# Designing a minibinder for a sigma-70 region 2 domain

The target is an RNA polymerase sigma-70 region 2 domain-containing protein from a Bacteroidota bacterium.

Target sequence: MMNQYNDWTDDDTRWVKRELAKRKRLVDELRSFGVDLEDIVQEVSIRVWRGLCRYDPTKASRETWMTRQLEFALRDIRRKIDRGKF

Starting binder sequence: NLAKWKEVLKLLAKAEKKKNKLLEILEKVDDEELKDVIRDLIDMFNMEKDLVEELKEKFESGNAEEEEFDNAIAFLSYLLSMMEEFVKKVENQ

The two are predicted to dock like this:
């Protein structure tokens, strides 16, 4: 699970911020429930980073894999808000 | 994009069958590292299933982009391969 966590760099964090900017409607919705943008960036970064532990470059590009993990993270945040747990 | 939607559904059904198998294995396994792998695979399946439900709504309303089907097919294919490889390894021990 932990084999690729050492590869996370400032470039990856900047990538997360750029991808969140593309999804302004969803991000604004999360913020309207009181979730701070920095917390969204952090939670998404953690989820994507954990997902890289299962990444296989023979099956997908790193960016394609990371993008799916990011989509998962955003929806998991929203789901936790709906349950009153975030 | 009806053909691609049918492929998404086919892959999802196959992955769900493997997820159910992984749940069975999870109850028998004592190794925490193996449990973590199983939980990660199941979590990714459940999250992808939710994205497929979103895609279904877009498909039915005519609002789905071709890329959305391609992304679902690519990820489900990869996830299914990971699940199959893991189950085979565990059952061969």
């Amino acid at each position: 699970m932990m084999n690729q966590y050492n590869d996370w760099t400032d470039d990856d964090t900047r990538w997360v911020k750029r991808e969140l900017a593309k999804r302004k409607r969803l991000v604004d919705e999360l913020r309207s429930f009181g979730v701070d943008l920095e917390d969204i960036v952090q939670e998404v970064s953690i989820r994507v980073w954990r997902g890289l532990c299962r990444y296989d470059p023979t099956k997908a590009s790193r960016e394609t894999w990371m993008t799916r993990q990011l989509e998962f993270a955003l929806r998991d945040i929203r789901r936790k808000i709906d349950r009153g747990k975030f | 994009n009806l053909a691609k939607w049918k492929e998404v559904l086919k892959l999802l059904a196959k992955a769900e069958k493997k997820k159910n198998k992984l749940l069975e294995i999870l109850e028998k396994v004592d190794d925490e590292e193996l449990k973590d792998v199983i939980r990660d695979l199941i979590d990714m399946f459940n999250m992808e299933k939710d994205l497929v439900e979103e895609l279904k709504e877009k498909f039915e309303s005519g609002n789905a982009e071709e890329e959305e089907f391609d992304n679902a097919i690519a990820f489900l294919s990869y996830l299914l391969s990971m699940m199959e490889e893991f189950v085979k390894k565990v059952e061969n021990q």

All structures and binding effects described here were predicted by computation, not measured in a laboratory.

## The middle of the binder's helix 2

The first mutant combined M47D and N71E. The binder's M47 had packed against the target's F72 and D76, while N71, on helix 3, had grazed R68. The mutant's predicted affinity was essentially maintained, and the starting binder remained the best design so far. D47 formed salt bridges with the target's R47 and R79, and the new glutamate paired with R68. These gains may have been offset by its proximity to the target's E71 and by lost contacts at binder positions 43 and 44.

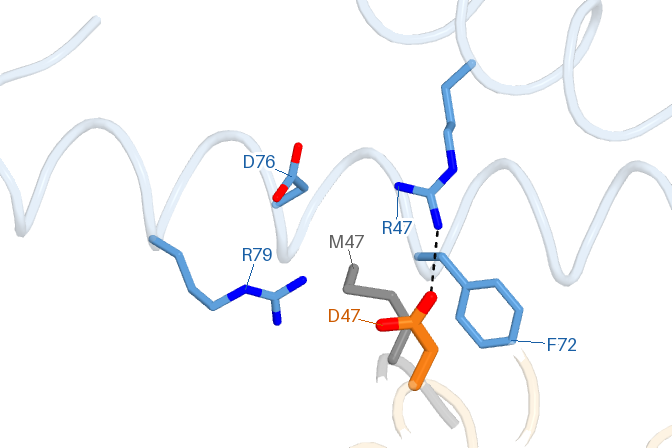
M47D with the target's R47, F72, D76 and R79; close-ups show the old side chain in gray, the new one in orange and target residues in blue. Here and below, any dashes link polar atoms that lie close in one sampled model; the description keeps to bonds found in a majority of the models.

D43T replaced an aspartate that had formed a salt bridge with the target's R47. It had little effect on predicted binding and was set aside. T43 made no steady contact, suggesting that this bridge was dispensable.

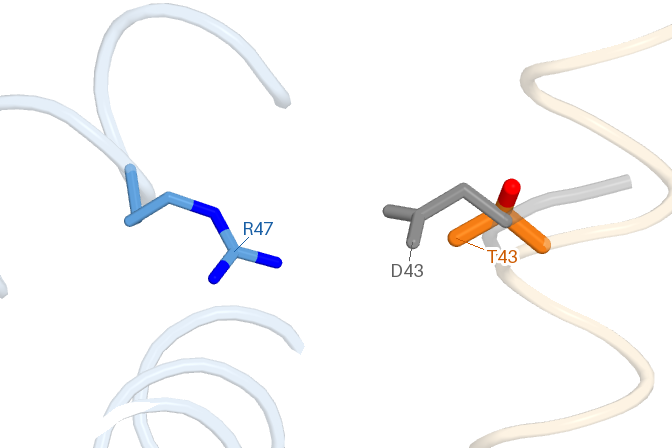
D43T with the target's R47.

The next mutant paired D43K with L51W, changing the same aspartate and a leucine that had rested on the target's R68, F72 and R75. The computed verdict was strongly unfavorable, and no reliable bound arrangement emerged. Lysine may have been repelled by the target's R47, or tryptophan may have been too bulky.

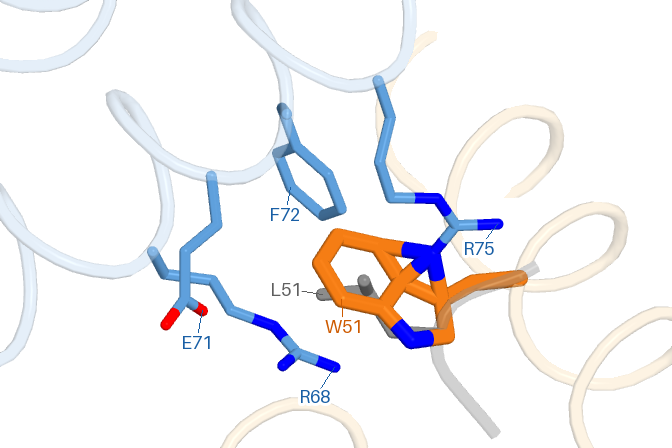
L51W with the target's R68, E71, F72 and R75.

## Both helices around the target's F72

F75Y and E85S altered helix 3, where F75 had packed against the target's W65, R68 and F72, and E85 had paired with K59. This mutant showed a large loss of predicted affinity and could not be placed confidently on the target. Burying a hydroxyl group or removing the salt bridge could each have been costly.

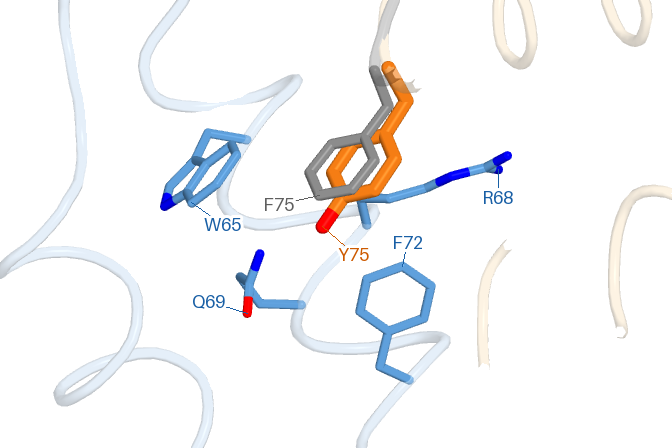
F75Y with the target's W65, R68, Q69 and F72.

V37E and M47L replaced a valine lying against the target's R54 and the methionine touching F72 and D76. Predicted affinity decreased sharply. E37 only brushed R54, while L47 packed against F72 and R79. Leucine could offer that arginine no polar partner, but the contacts did not clearly explain so large a drop.

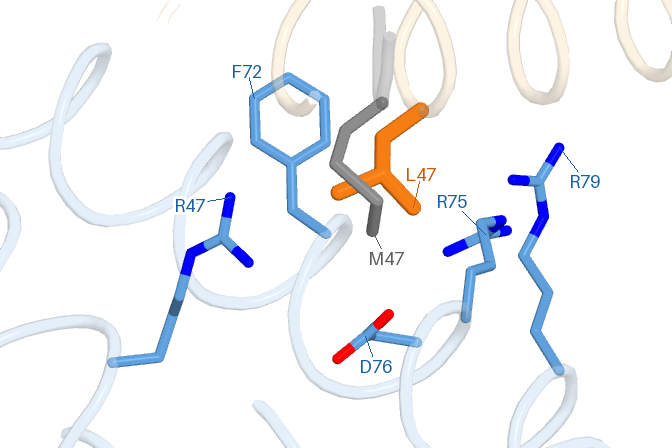
M47L with the target's R47, F72, R75, D76 and R79.

L41Y and M47Q changed a leucine with no steady target contact and, again, the methionine beside the target's F72 and D76. The pair greatly improved predicted binding and became the best design so far. Q47 kept the F72 packing and hydrogen-bonded to R79, Y41 made no steady contact, and the binder's M82 gained contact with the target's D56. Glutamine plausibly suited a site where an aromatic ring adjoins charged groups, although neither mutation was tested alone.

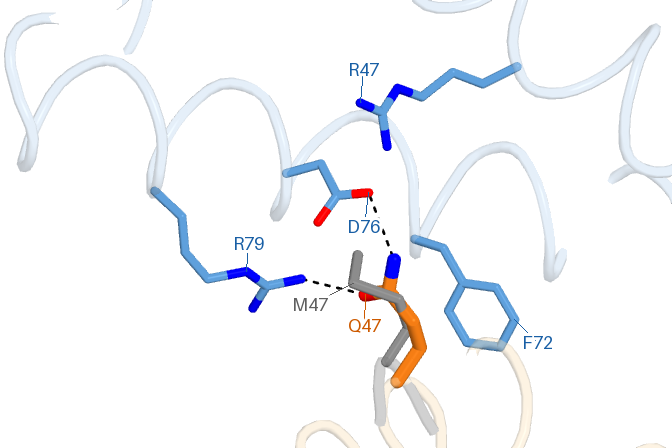
M47Q with the target's R47, F72, D76 and R79.

On this new background, N71W and S81Q replaced residues that had grazed the target's R68 and packed against K59, respectively. The prediction was strongly unfavorable. W71 lay against T64 and T67, and Q81 still touched K59. These contacts gave no evident reason for the loss.

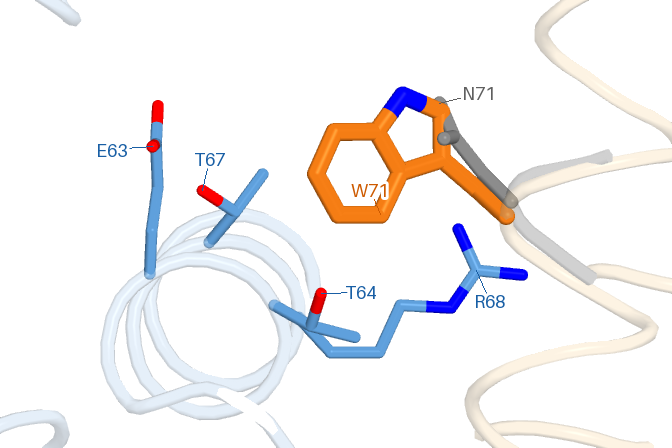
N71W with the target's E63, T64, T67 and R68.

L51I reshaped the side chain resting on the target's R68, F72 and R75. Predicted affinity stayed near parity, and the leucine was retained. I51 reached the same residues, although the binder's E48 and E54 lost their packing against F72 and R75, respectively. The site apparently tolerated another aliphatic residue of equal size.

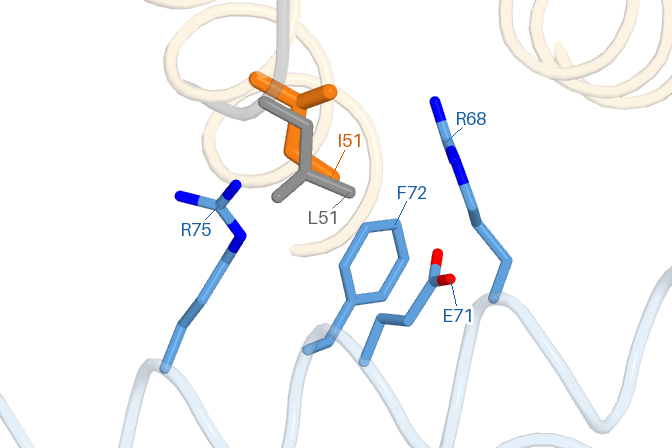
L51I with the target's R68, E71, F72 and R75.

M44I replaced a methionine that had spanned the target's R54, W65 and F72. The mutant's predicted affinity decreased. I44 touched R54 and W65 but not F72, and the binder's Q47 and D50 lost their polar links to R79. The branched side chain may have shifted the helix while offering no polar contact in return.

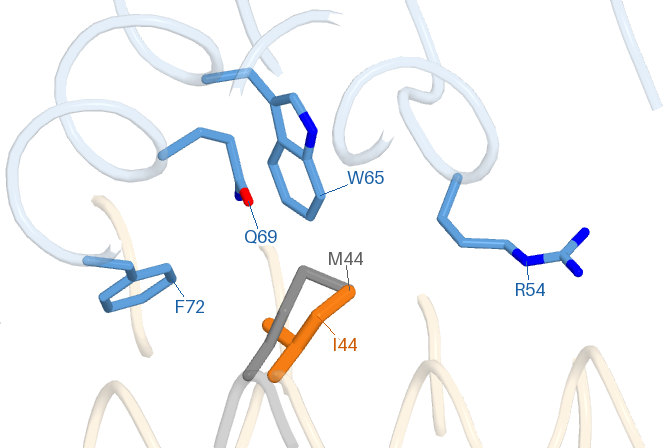
M44I with the target's R54, W65, Q69 and F72.

A72E and F75D introduced acids where the binder's alanine had skimmed the target's R68 and its phenylalanine had packed against W65, R68 and F72. Together they severely weakened predicted binding, leaving no dependable model of the complex. Placing a charge against the target's aromatic rings was a likely cause, though A72E may have contributed.

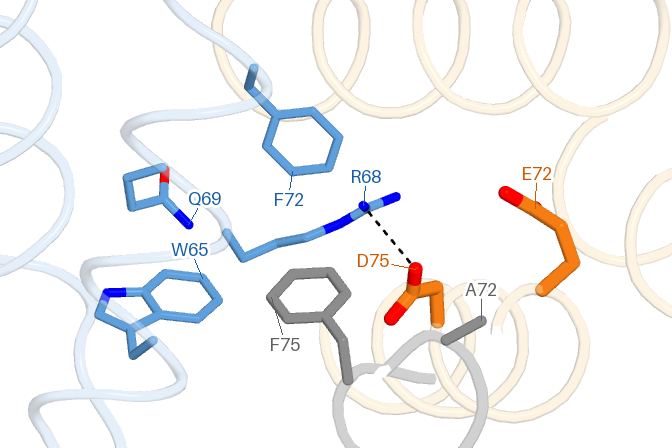
F75D and A72E with the target's W65, R68, Q69 and F72.

## The surface near the target's R54 and K59

M44D and E85D changed the methionine touching the target's R54, W65 and F72, and the glutamate paired with K59 near D56. The computed verdict was favorable, and this mutant became the best design so far. D44 formed salt bridges with the target's R47 and R54, hydrogen-bonded to Q69 and still touched F72, while D85 kept the K59 bridge. Elsewhere, the binder's D40 paired with R50 and Y41 met R54, although E48, L51 and E54 lost some packing. The polar network around D44 was a plausible source of the gain, but its effect was not separated from that of E85D.

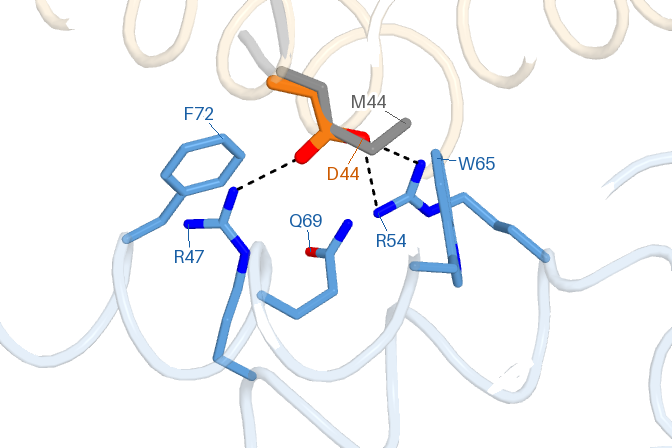
M44D with the target's R47, R54, W65, Q69 and F72.

Y78G removed a binder ring that had lain against the target's K59, A60 and T64. The mutant gained predicted affinity and was carried forward as the best design so far. G78 scarcely reached K59 and A60, and the binder also lost D44's packing on F72, Q47's hydrogen bond to the F72 backbone and S81's hydrogen bond to K59. The contacts did not explain the gain; perhaps tyrosine had crowded the target's loop.

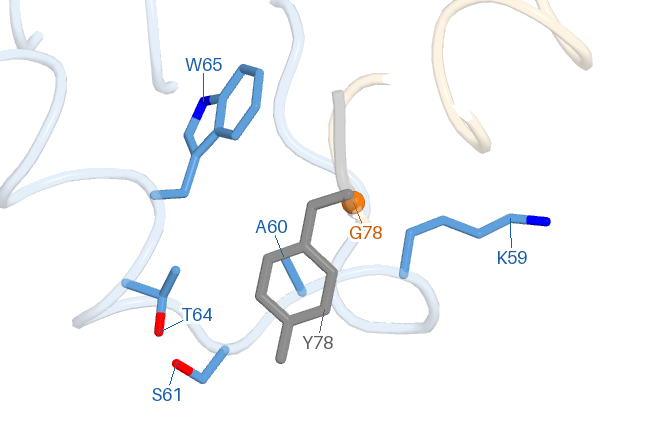
Y78G with the target's K59, A60, S61, T64 and W65.

## Positions facing the target's R68, Q69 and F72

D44N and F75I altered the aspartate linked to the target's R47, R54 and Q69, and the ring packed against W65, R68 and F72. Predicted affinity decreased. N44 kept the Q69 hydrogen bond and touched W65 but formed no salt bridges. I75 contacted T64, W65 and R68 but missed F72, and the binder's L79 lost contact with W65. Either the missing charge or the missing ring could have been responsible.

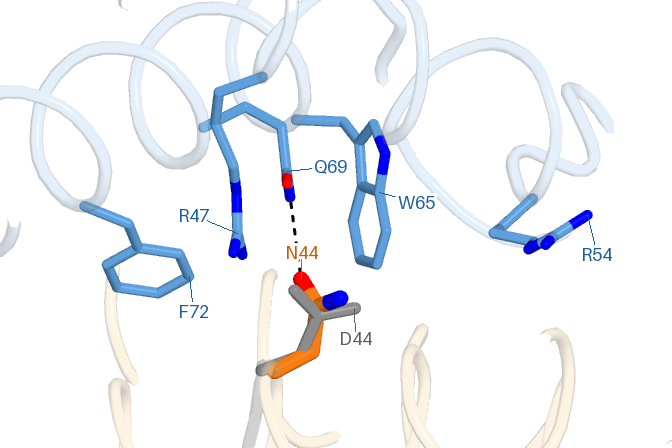
D44N with the target's R47, R54, W65, Q69 and F72.

E48K reversed a charge that had paired with the target's R68, while F75Y added a hydroxyl to the ring beside W65, R68 and F72. The combination greatly weakened predicted binding, and no trustworthy placement was found. Lysine probably repelled R68, though F75Y had now appeared twice in mutants that fared this way.

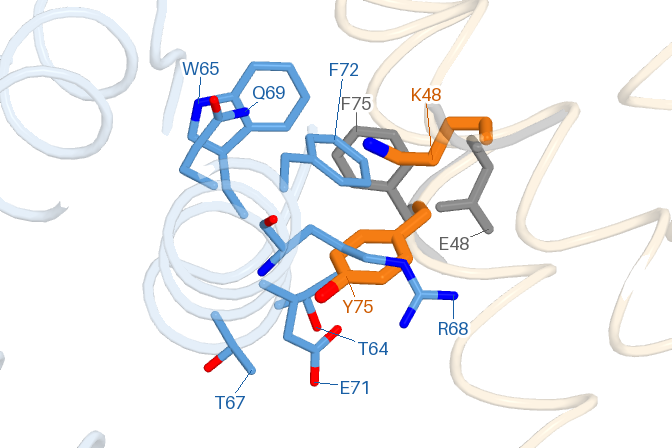
F75Y and E48K, laid onto the earlier design's pose, with the target's W65, R68, Q69 and F72.

V37Q and Q47F replaced a valine at the fringe of the target's R54 and the glutamine that packed on F72 and hydrogen-bonded to D76 and R79. The predicted effect was unfavorable. Q37 remained marginal, while F47 packed against the target's R47, F72, R75, D76 and R79. If position 47 was responsible, broader packing apparently did not compensate for the lost hydrogen bonds.

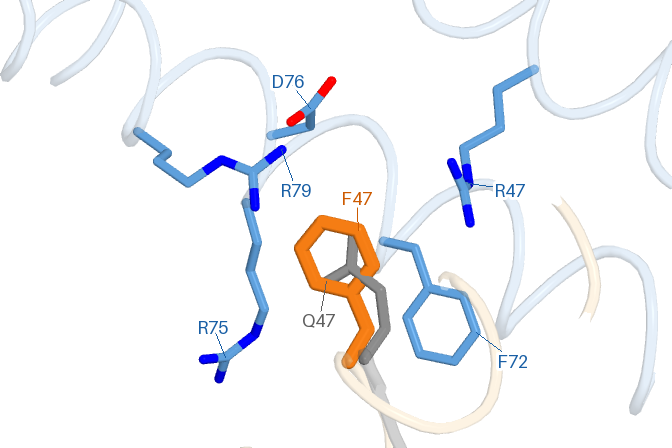
Q47F with the target's R47, F72, R75, D76 and R79.

D44N was also combined with L51F, changing the aspartate linked to the target's R47, R54 and Q69, and the leucine against R68 and R75. The result was a large loss of predicted affinity. N44 retained only the Q69 hydrogen bond, the binder's Y41 left R54, and F51 touched R68, E71, F72 and R75. Lost charge pairing, excess bulk or both may have been to blame.

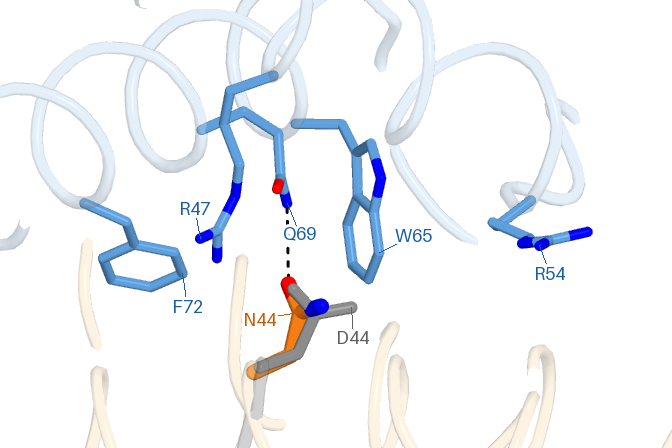
D44N with the target's R47, R54, W65, Q69 and F72.

## The complete interface

The best design overall carried L41Y, M44D, M47Q, Y78G and E85D. Its interface was modelled with confidence, and it was predicted to bind far better than the starting binder.

Final binder sequence: NLAKWKEVLKLLAKAEKKKNKLLEILEKVDDEELKDVIRDYIDDFNQEKDLVEELKEKFESGNAEEEEFDNAIAFLSGLLSMMEDFVKKVENQ

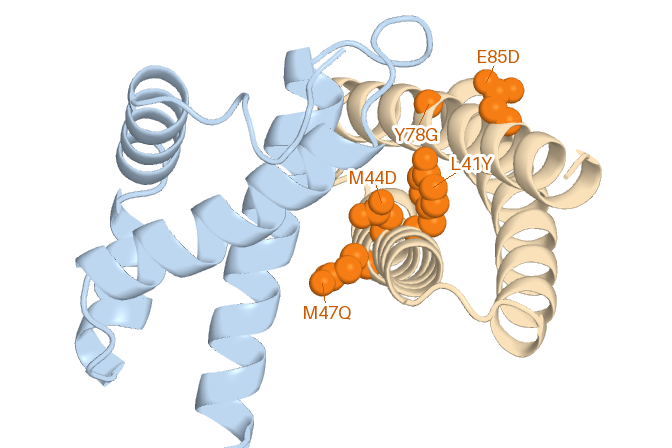
The whole final complex, with the target in pale blue, the binder in pale orange and side chains that differ from the start as orange spheres.

The predictions favored a binder that met the target's arginines with acids along helix 2: D40 and D44 toward R54, D44 also toward R47, E48 toward R68, D50 toward R79 and E54 toward R75. The binder's D43 bridge seemed optional. Position 47 fared best with glutamine, which could both pack against the target's F72 and hydrogen-bond nearby, and position 51 accepted leucine or isoleucine.

On helix 3, the favored design placed F75 against the target's W65, R68 and F72, with L79 and M82 also covering W65. Glycine was preferred to tyrosine at position 78, and D85 paired with the target's K59.

The predictions argued against isoleucine at binder position 44. On the less certain evidence of paired mutations, they also discouraged replacing F75, neutralizing D44, putting lysine at 43 or 48, using purely hydrophobic residues at 47, and introducing aromatic bulk at 51 or 71.